The target was an endo-1,4-beta-xylanase from Rotaria sp. Silwood2.

Target sequence: MQIRGHTLIWTTDQRIPNWLLQQESSITSDKAKSLLNDYIKAVIGRYRGKIPSWDVVNEAVDDAQNNSHPFNMRNCFWYRKLGQDFFKYAFIFAHLADPQAKLYYNDYNIEGMGSKANSAFQLITWARSQGAIIHGVGLQWHVELWAMLRSGDQYCQNVQRLIDNGFEFMVTELDVALPMNGSKPQNANDL

Starting binder sequence: SKNEELPKEFISEIEKIALEIVKKALNKYDDDDDDDGYGIFSANAYIQYDKEENEIEFEIEIN

Predicted complex (target, then binder):
């Protein structure tokens, strides 16, 4: 089993220290960028040479389709202070901290050709065009069984898109949900 | 069987693993449980496309 660093940057305020959130209005964009860099350097530096790959940013694209942000990005602390540029900065800083590490974007509900997957693809390709080093995509693969079995063509199209654009990819957190009917899963005999 | 077959191979392996997880869980779930929604079943699965080797690598541990 290959060791993976998970995760440098979470896109939820629950992972931001309360003292930092309480100071949000007084923190400049330059200071936020410096904090982002210092954090990434500290974490990767501690494990330099020991962890061959990192999930640099986790779950940056919102599930809601009414988000007006570029690439439907979540309104996390880093986004509020740095805009969409926090995403490319995170990858740039991670690469500078360990140039030999493989760097991944990790998310769920991006396995097929849905709106979230398209937004995630546009985000990583945009960031790469801006100088970010992104080697691959982590596909968490939290799925409902029957929906998964119906979605094969979409999964193949997305994987082909990743290949065509020079991305690696990996299943990172596979689990399978099955609807239950009493003590037995629904439609289990169809298996 | 390079670029055109790799996506199908990748997806086929995930489907096989998912079905195996569910079938194992169903054998244990033959018990009368008052579950009211979903059973969630998982595996430690690392299924990775290696760009330099142009191949899919598998490492699977089903719990």
């Amino acid at each position: 089993m290959q060791i993976r660093g998970h995760t440098l940057i979470w896109t939820t305020d629950q992972r931001i220290p309360n003292w930092l959130l309480q100071q949000e209005s007084s923190i400049t964009s330059d200071k936020a960028k410096s904090l982002l860099n210092d954090y990434i350097k500290a974490v990767i530096g501690r494990y330099r040479g020991k962890i061959p790959s990192w999930d640099v940013v986790n779950e940056a694209v919102d599930d809601a389709q009414n988000n007006s942000h570029p690439f439907n990005m979540r309104n996390c602390f880093w986004y509020r202070k740095l805009g969409q540029d926090f995403f490319k900065y995170a990858f740039i800083f991670a690469h500078l901290a360990d140039p030999q590490a493989k760097l991944y974007y990790n998310d769920y509900n991006i396995e097929g050709m849905g709106s979230k997957a398209n937004s995630a693809f546009q985000l990583i390709t945009w960031a790469r065009s801006q100088g970010a080093i992104i080697h691959g995509v982590g596909l968490q693969w939290h799925v409902e069984l029957w929906a998964m079995l119906r979605s094969g063509d979409q999964y193949c199209q997305n994987v082909q898109r990743l290949i065509d654009n020079g991305f690696e990819f990996m299943v990172t957190e596979l689990d399978v949900a099955l609807p239950m009917n009493g003590s037995k899963p629904q439609n289990a005999n169809d298996l | 069987s390079k670029n055109e077959e790799l996506p199908k191979e990748f997806i086929s392996e995930i489907e096989k693993i998912a079905l195996e997880i569910v079938k194992k869980a169903l054998n244990k779930y033959d018990d009368d449980d008052d579950d009211d929604g979903y059973g969630i079943f998982s595996a430690n699965a690392y299924i990775q496309y290696d760009k330099e080797e142009n191949e899919i690598e598998f490492e699977i541990e089903i719990n």

All structures and binding outcomes here were computed, and none was measured.

The first candidate, G39A/A45S, was predicted to leave binding essentially unchanged. In the binder's first strand, A39 kept its backbone hydrogen bond with target L178 and added a methyl group against target M180. Position 45 remained marginal to the interface. The starting design stayed as the reference, the best design so far.

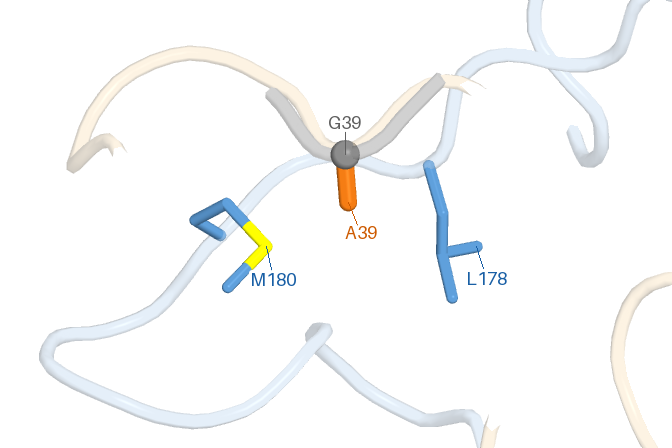
G39A beside target L178 and M180, with the old side chain in gray, the new one in orange and target residues in blue. Each close-up shows one of several predicted models, with close polar atoms joined by dashes; only those that persist from model to model count as bonds in the text.

L6E/E15R was predicted to weaken binding and was dropped. In the binder's helix, L6 had grazed target I163 and E15 had rested against target L149. The candidate could not be docked reliably, so the cause remained uncertain, although both changes altered the charge beside nonpolar side chains.

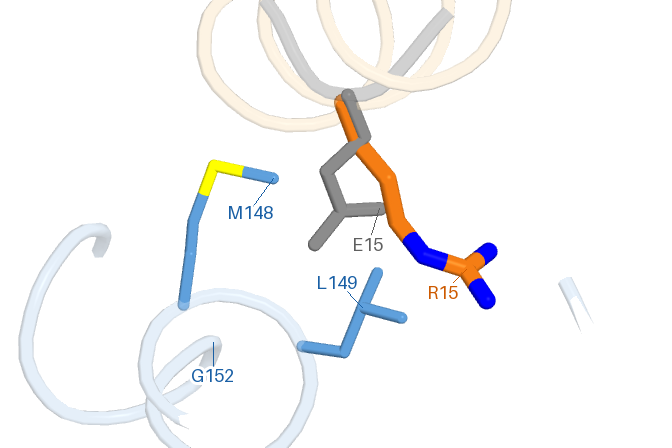
E15R with target M148, L149 and G152.

With I14F/I21L/N44S/Y46H, the prediction was a less stable complex. Helix residue I14 had lain against target W141 and V171, and the larger phenylalanine also reached M148 and L174. Binder position 21 traded target L174 for V176, while strand positions 44 and 46 stayed peripheral. The contacts did not clearly explain the loss, and the reference stood.

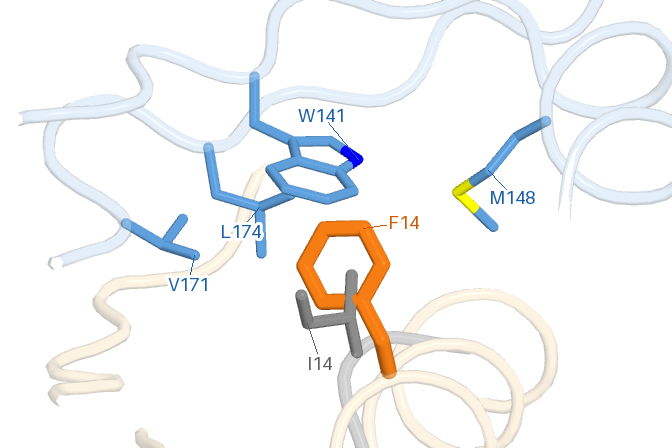
I14F among target W141, M148, V171 and L174.

L26D/D35E made little difference to predicted binding and was not kept. Aspartate at helix position 26 gave up the leucine's contact with target P185, and loop position 35 lost its faint touch on target M180. Both contacts appeared dispensable in this design.

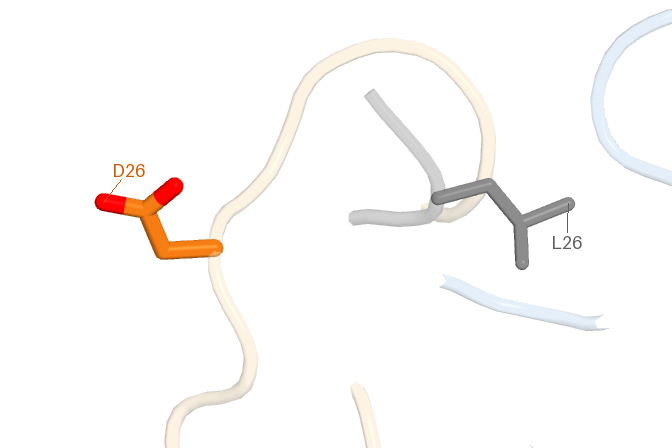
L26D, with the old binder laid onto the new pose and no target residue near enough to draw.

Predicted stability also held level with Y29S/K51N, so the reference remained. In the binder's loops, S29 lost the tyrosine's contact with target M180, while N51 kept a hydrogen bond to the backbone of target G166 but no longer lay against G166 and E168. The long lysine side chain was evidently not essential.

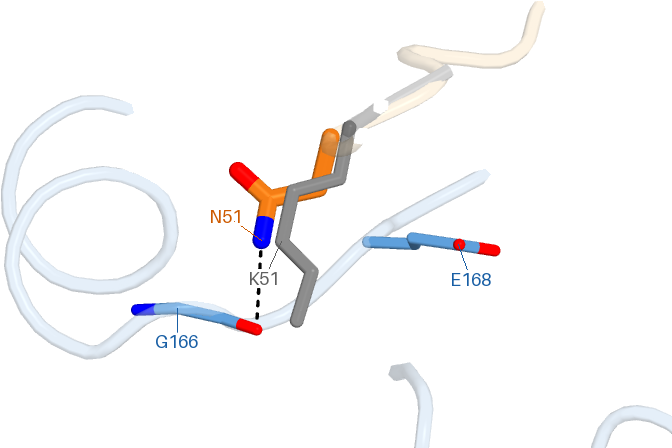
K51N near target G166 and E168.

P7L/K8P/F10E/L19Q was predicted to destabilize the complex severely and was discarded. Binder F10 had filled a hydrophobic site formed by target W141, V159, F169 and V171, with binder P7 against the neighboring target helix. No dependable binding geometry emerged. Burying a carboxylate at position 10 was a plausible cause, though the new proline could also have disturbed the helix.

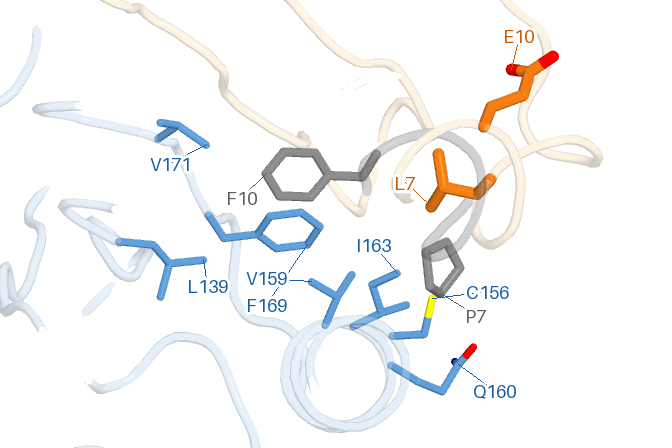
F10E and P7L laid onto the earlier design's pose, with target residues including C156, V159, I163, F169 and V171.

Weaker binding was predicted for F10S/A43T/E59Q/E61K, which was also set aside. Of the phenylalanine's target partners, serine retained only F169. Binder T43 gained a backbone hydrogen bond with target L174, and binder Q59 bonded to the backbone of target Q2 as well as M1. These polar gains probably could not repay an underfilled hydrophobic site.

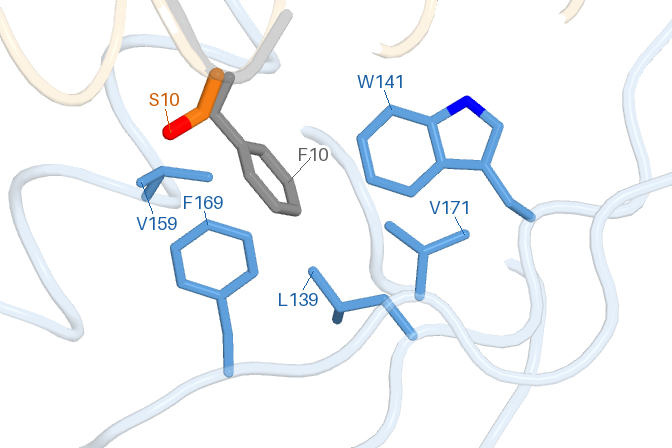
F10S facing target L139, W141, V159, F169 and V171.

P7S/L19A left the complex about as stable as the reference in the prediction and was not adopted. Binder S7 lost target V159 and I163 but stayed against C156 and Q160, hydrogen bonding to the latter's backbone. Binder N3 picked up target I163 and D164, possibly compensating. Position 19 had made only light contact to begin with.

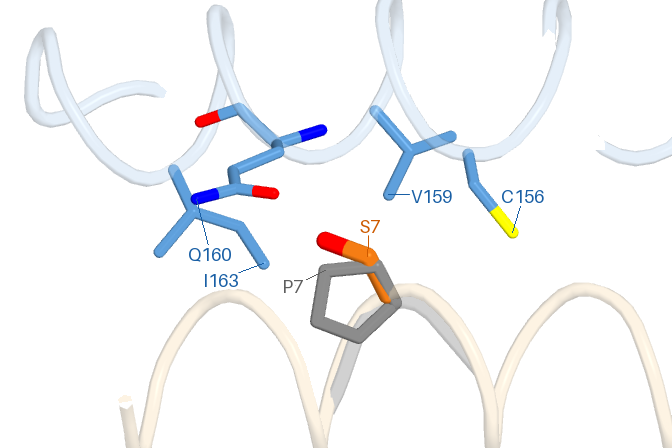
P7S alongside target C156, V159, Q160 and I163.

D31G/G39A was predicted to stabilize the complex and became the reference. Binder A39 again added contact with target M180, while loop residue G31 brushed target S183, where the aspartate had had no lasting partner. Because G39A had given no gain alongside A45S, the benefit may have come from the loop's added flexibility or reduced charge, alone or together with the alanine.

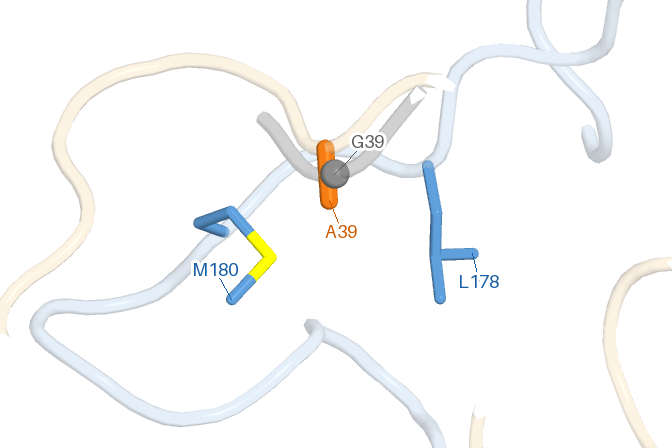
G39A next to target L178 and M180.

I11V/E15Q, made on that new reference, was predicted to strengthen binding and was carried forward. In the helix, the smaller V11 exchanged target W141 for G152 while keeping Y155 and C156. Binder Q15, formerly a glutamate touching target L149, lay against both M148 and L149 and hydrogen bonded to their backbones. An amide can donate to backbone carbonyls where a carboxylate cannot, which may have helped.

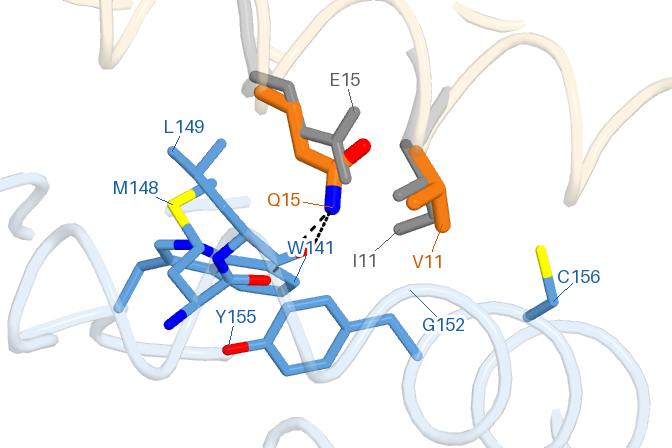
I11V and Q15 from E15Q, with target W141, M148, L149, G152, Y155 and C156.

G31N/Y46Q was predicted to destabilize the complex and was not retained. Binder N31 grazed target K184 instead of S183. Strand residue Q46 kept the tyrosine's contact with target Q2, bonded to its backbone and reached M1. These gains did not account for the result; losing the flexible glycine or the aromatic ring might have.

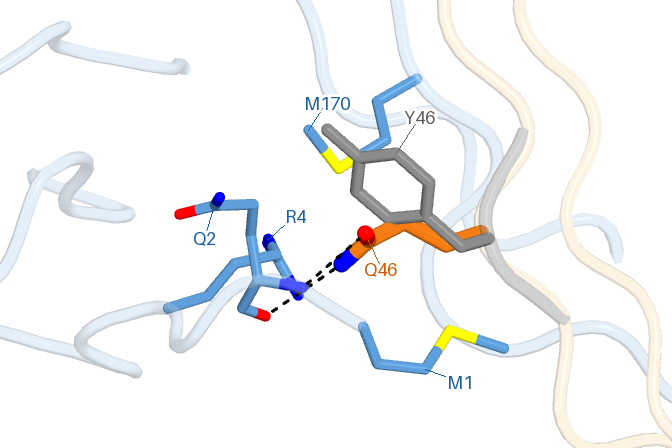
Y46Q near target M1, Q2, R4 and M170.

For E4W/I14E/I17L/Y46A, binding was predicted to weaken sharply, and the reference was kept. Binder I14 had been nestled among target W141, M148 and V171, whereas positions 4, 17 and 46 had fewer or lighter contacts. The candidate's placement was unreliable, but a charge in that nonpolar site was the likeliest culprit.

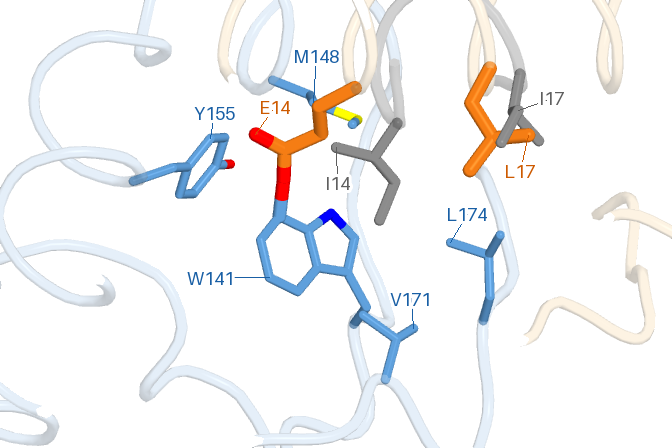
I14E and I17L with target W141, M148, Y155, V171 and L174.

A large predicted destabilization ruled out I14P/K51R, which likewise yielded no trustworthy arrangement. Proline in mid-helix cannot donate a backbone hydrogen bond, so it may have distorted the binder's hydrophobic face. Arginine preserved the charge of binder K51, which had met target G166 and E168, and seemed the milder change.

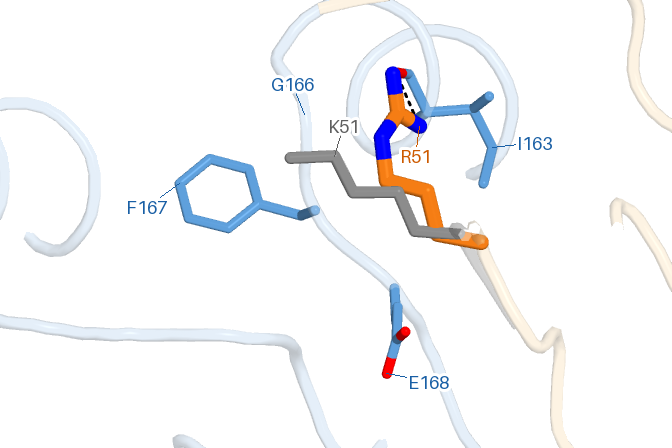
K51R beside target I163, G166, F167 and E168.

L26H/K51D was predicted to weaken binding greatly and was rejected. Binder H26 lost target L178 but reached N187 and bonded to the backbone of P185. Binder D51 lost the hydrogen bonds to target G166 and E168. Since asparagine had been tolerated there, repulsion from E168, already close to binder D50, was a reasonable suspect, although the histidine may have contributed.

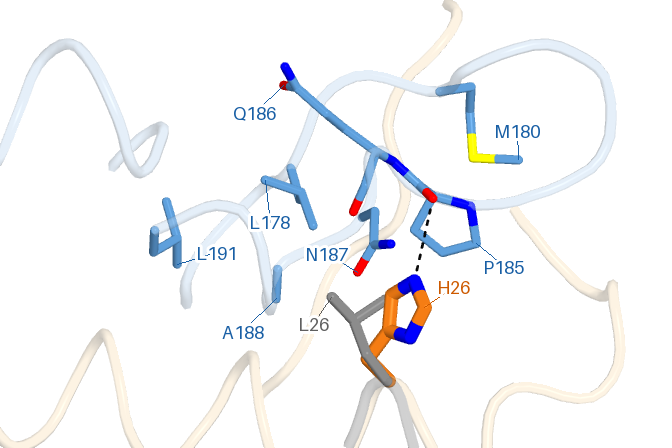
L26H with target residues including L178, M180, P185 and N187.

The prediction for I14V/N44V was weaker binding, leaving the reference in place. Binder V14 still touched target W141 but fell short of M148 and V171, while strand residue V44 gained contact with target M1. Valine was probably too short for the site, and it also favors helices less than isoleucine does.

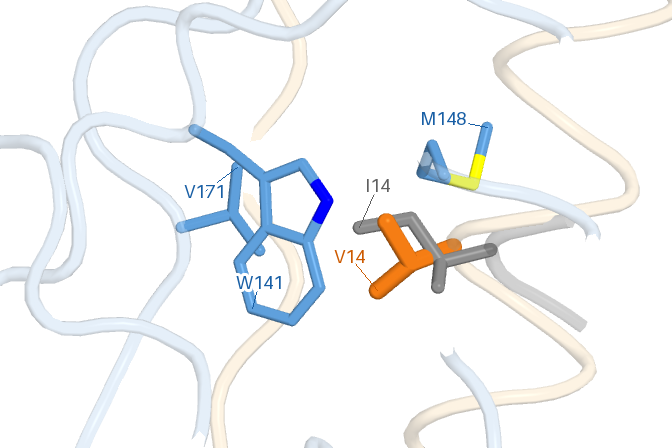
I14V opposite target W141, M148 and V171.

V11H/I14K was predicted to destabilize the complex markedly and went no further. No credible docking was obtained. Binder V11 had fitted against target G152, Y155 and C156, where histidine may have been too bulky, and lysine at binder position 14 would again have brought charge into a hydrophobic site.

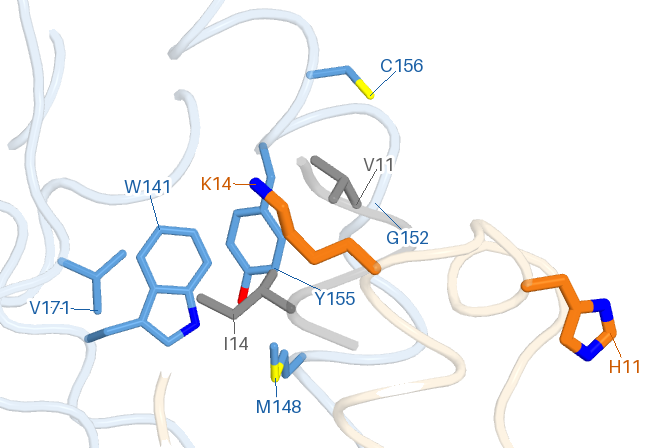
I14K and V11H laid onto the earlier design's pose, with target W141, M148, G152, Y155, C156 and V171.

P7A/I14M/A18N/K23R was predicted to strengthen binding and replaced the reference. Binder A7 kept target C156, V159 and Q160, while binder L6 settled against I163. The flexible, nonpolar M14 held target W141 and V171, though not M148. Binder N18 exchanged the alanine's contact with target M148 for one with V176 and a hydrogen bond to W141. Binder R23 lost the lysine's backbone bond to target L191. The bond to W141 was an attractive explanation, but no change was tested alone.

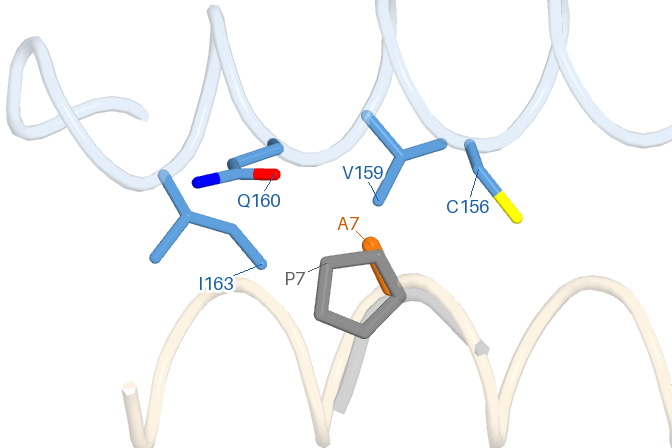
P7A against target C156, V159, Q160 and I163.

That candidate was the best overall. It combined P7A/I11V/I14M/E15Q/A18N/K23R/D31G/G39A and was predicted to bind far more strongly than the starting design, with a confidently modelled interface.

Final binder sequence: SKNEELAKEFVSEMQKINLEIVRKALNKYDGDDDDDGYAIFSANAYIQYDKEENEIEFEIEIN

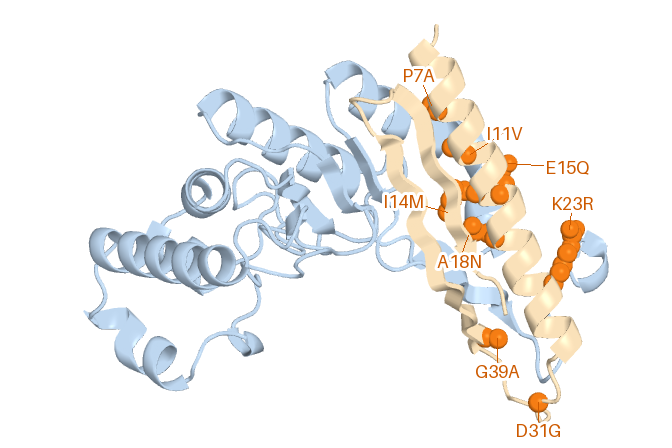
The whole final complex, with the target in pale blue, the binder in pale orange and side chains that differ from the start as orange spheres.

Overall, the predictions favored a binder helix covering the target's hydrophobic surface around W141, V159, F169 and V171. That meant a large aromatic residue at binder position 10 and a medium-sized nonpolar one, methionine or isoleucine, at 14. Small side chains suited positions 7 and 11, and neutral amides at 15 and 18 supplied hydrogen bonds to the target's L149 backbone and W141. Nonpolar L19, I21 and V22 extended the binder's contact along the helix.

Beside the helix, binder residues 37, 39, 41, 47 and 49 paired their backbones with target M180, L178, V176, V171 and F169. The favored designs had alanine at 39, glycine at 31, tyrosine at 46 and lysine at 51, near target E168.

With the caution that changes always came in groups, the predictions argued against charge or lost bulk at binder positions 10 and 14, a ring at 14, new prolines in the helix, and an acidic residue at 51.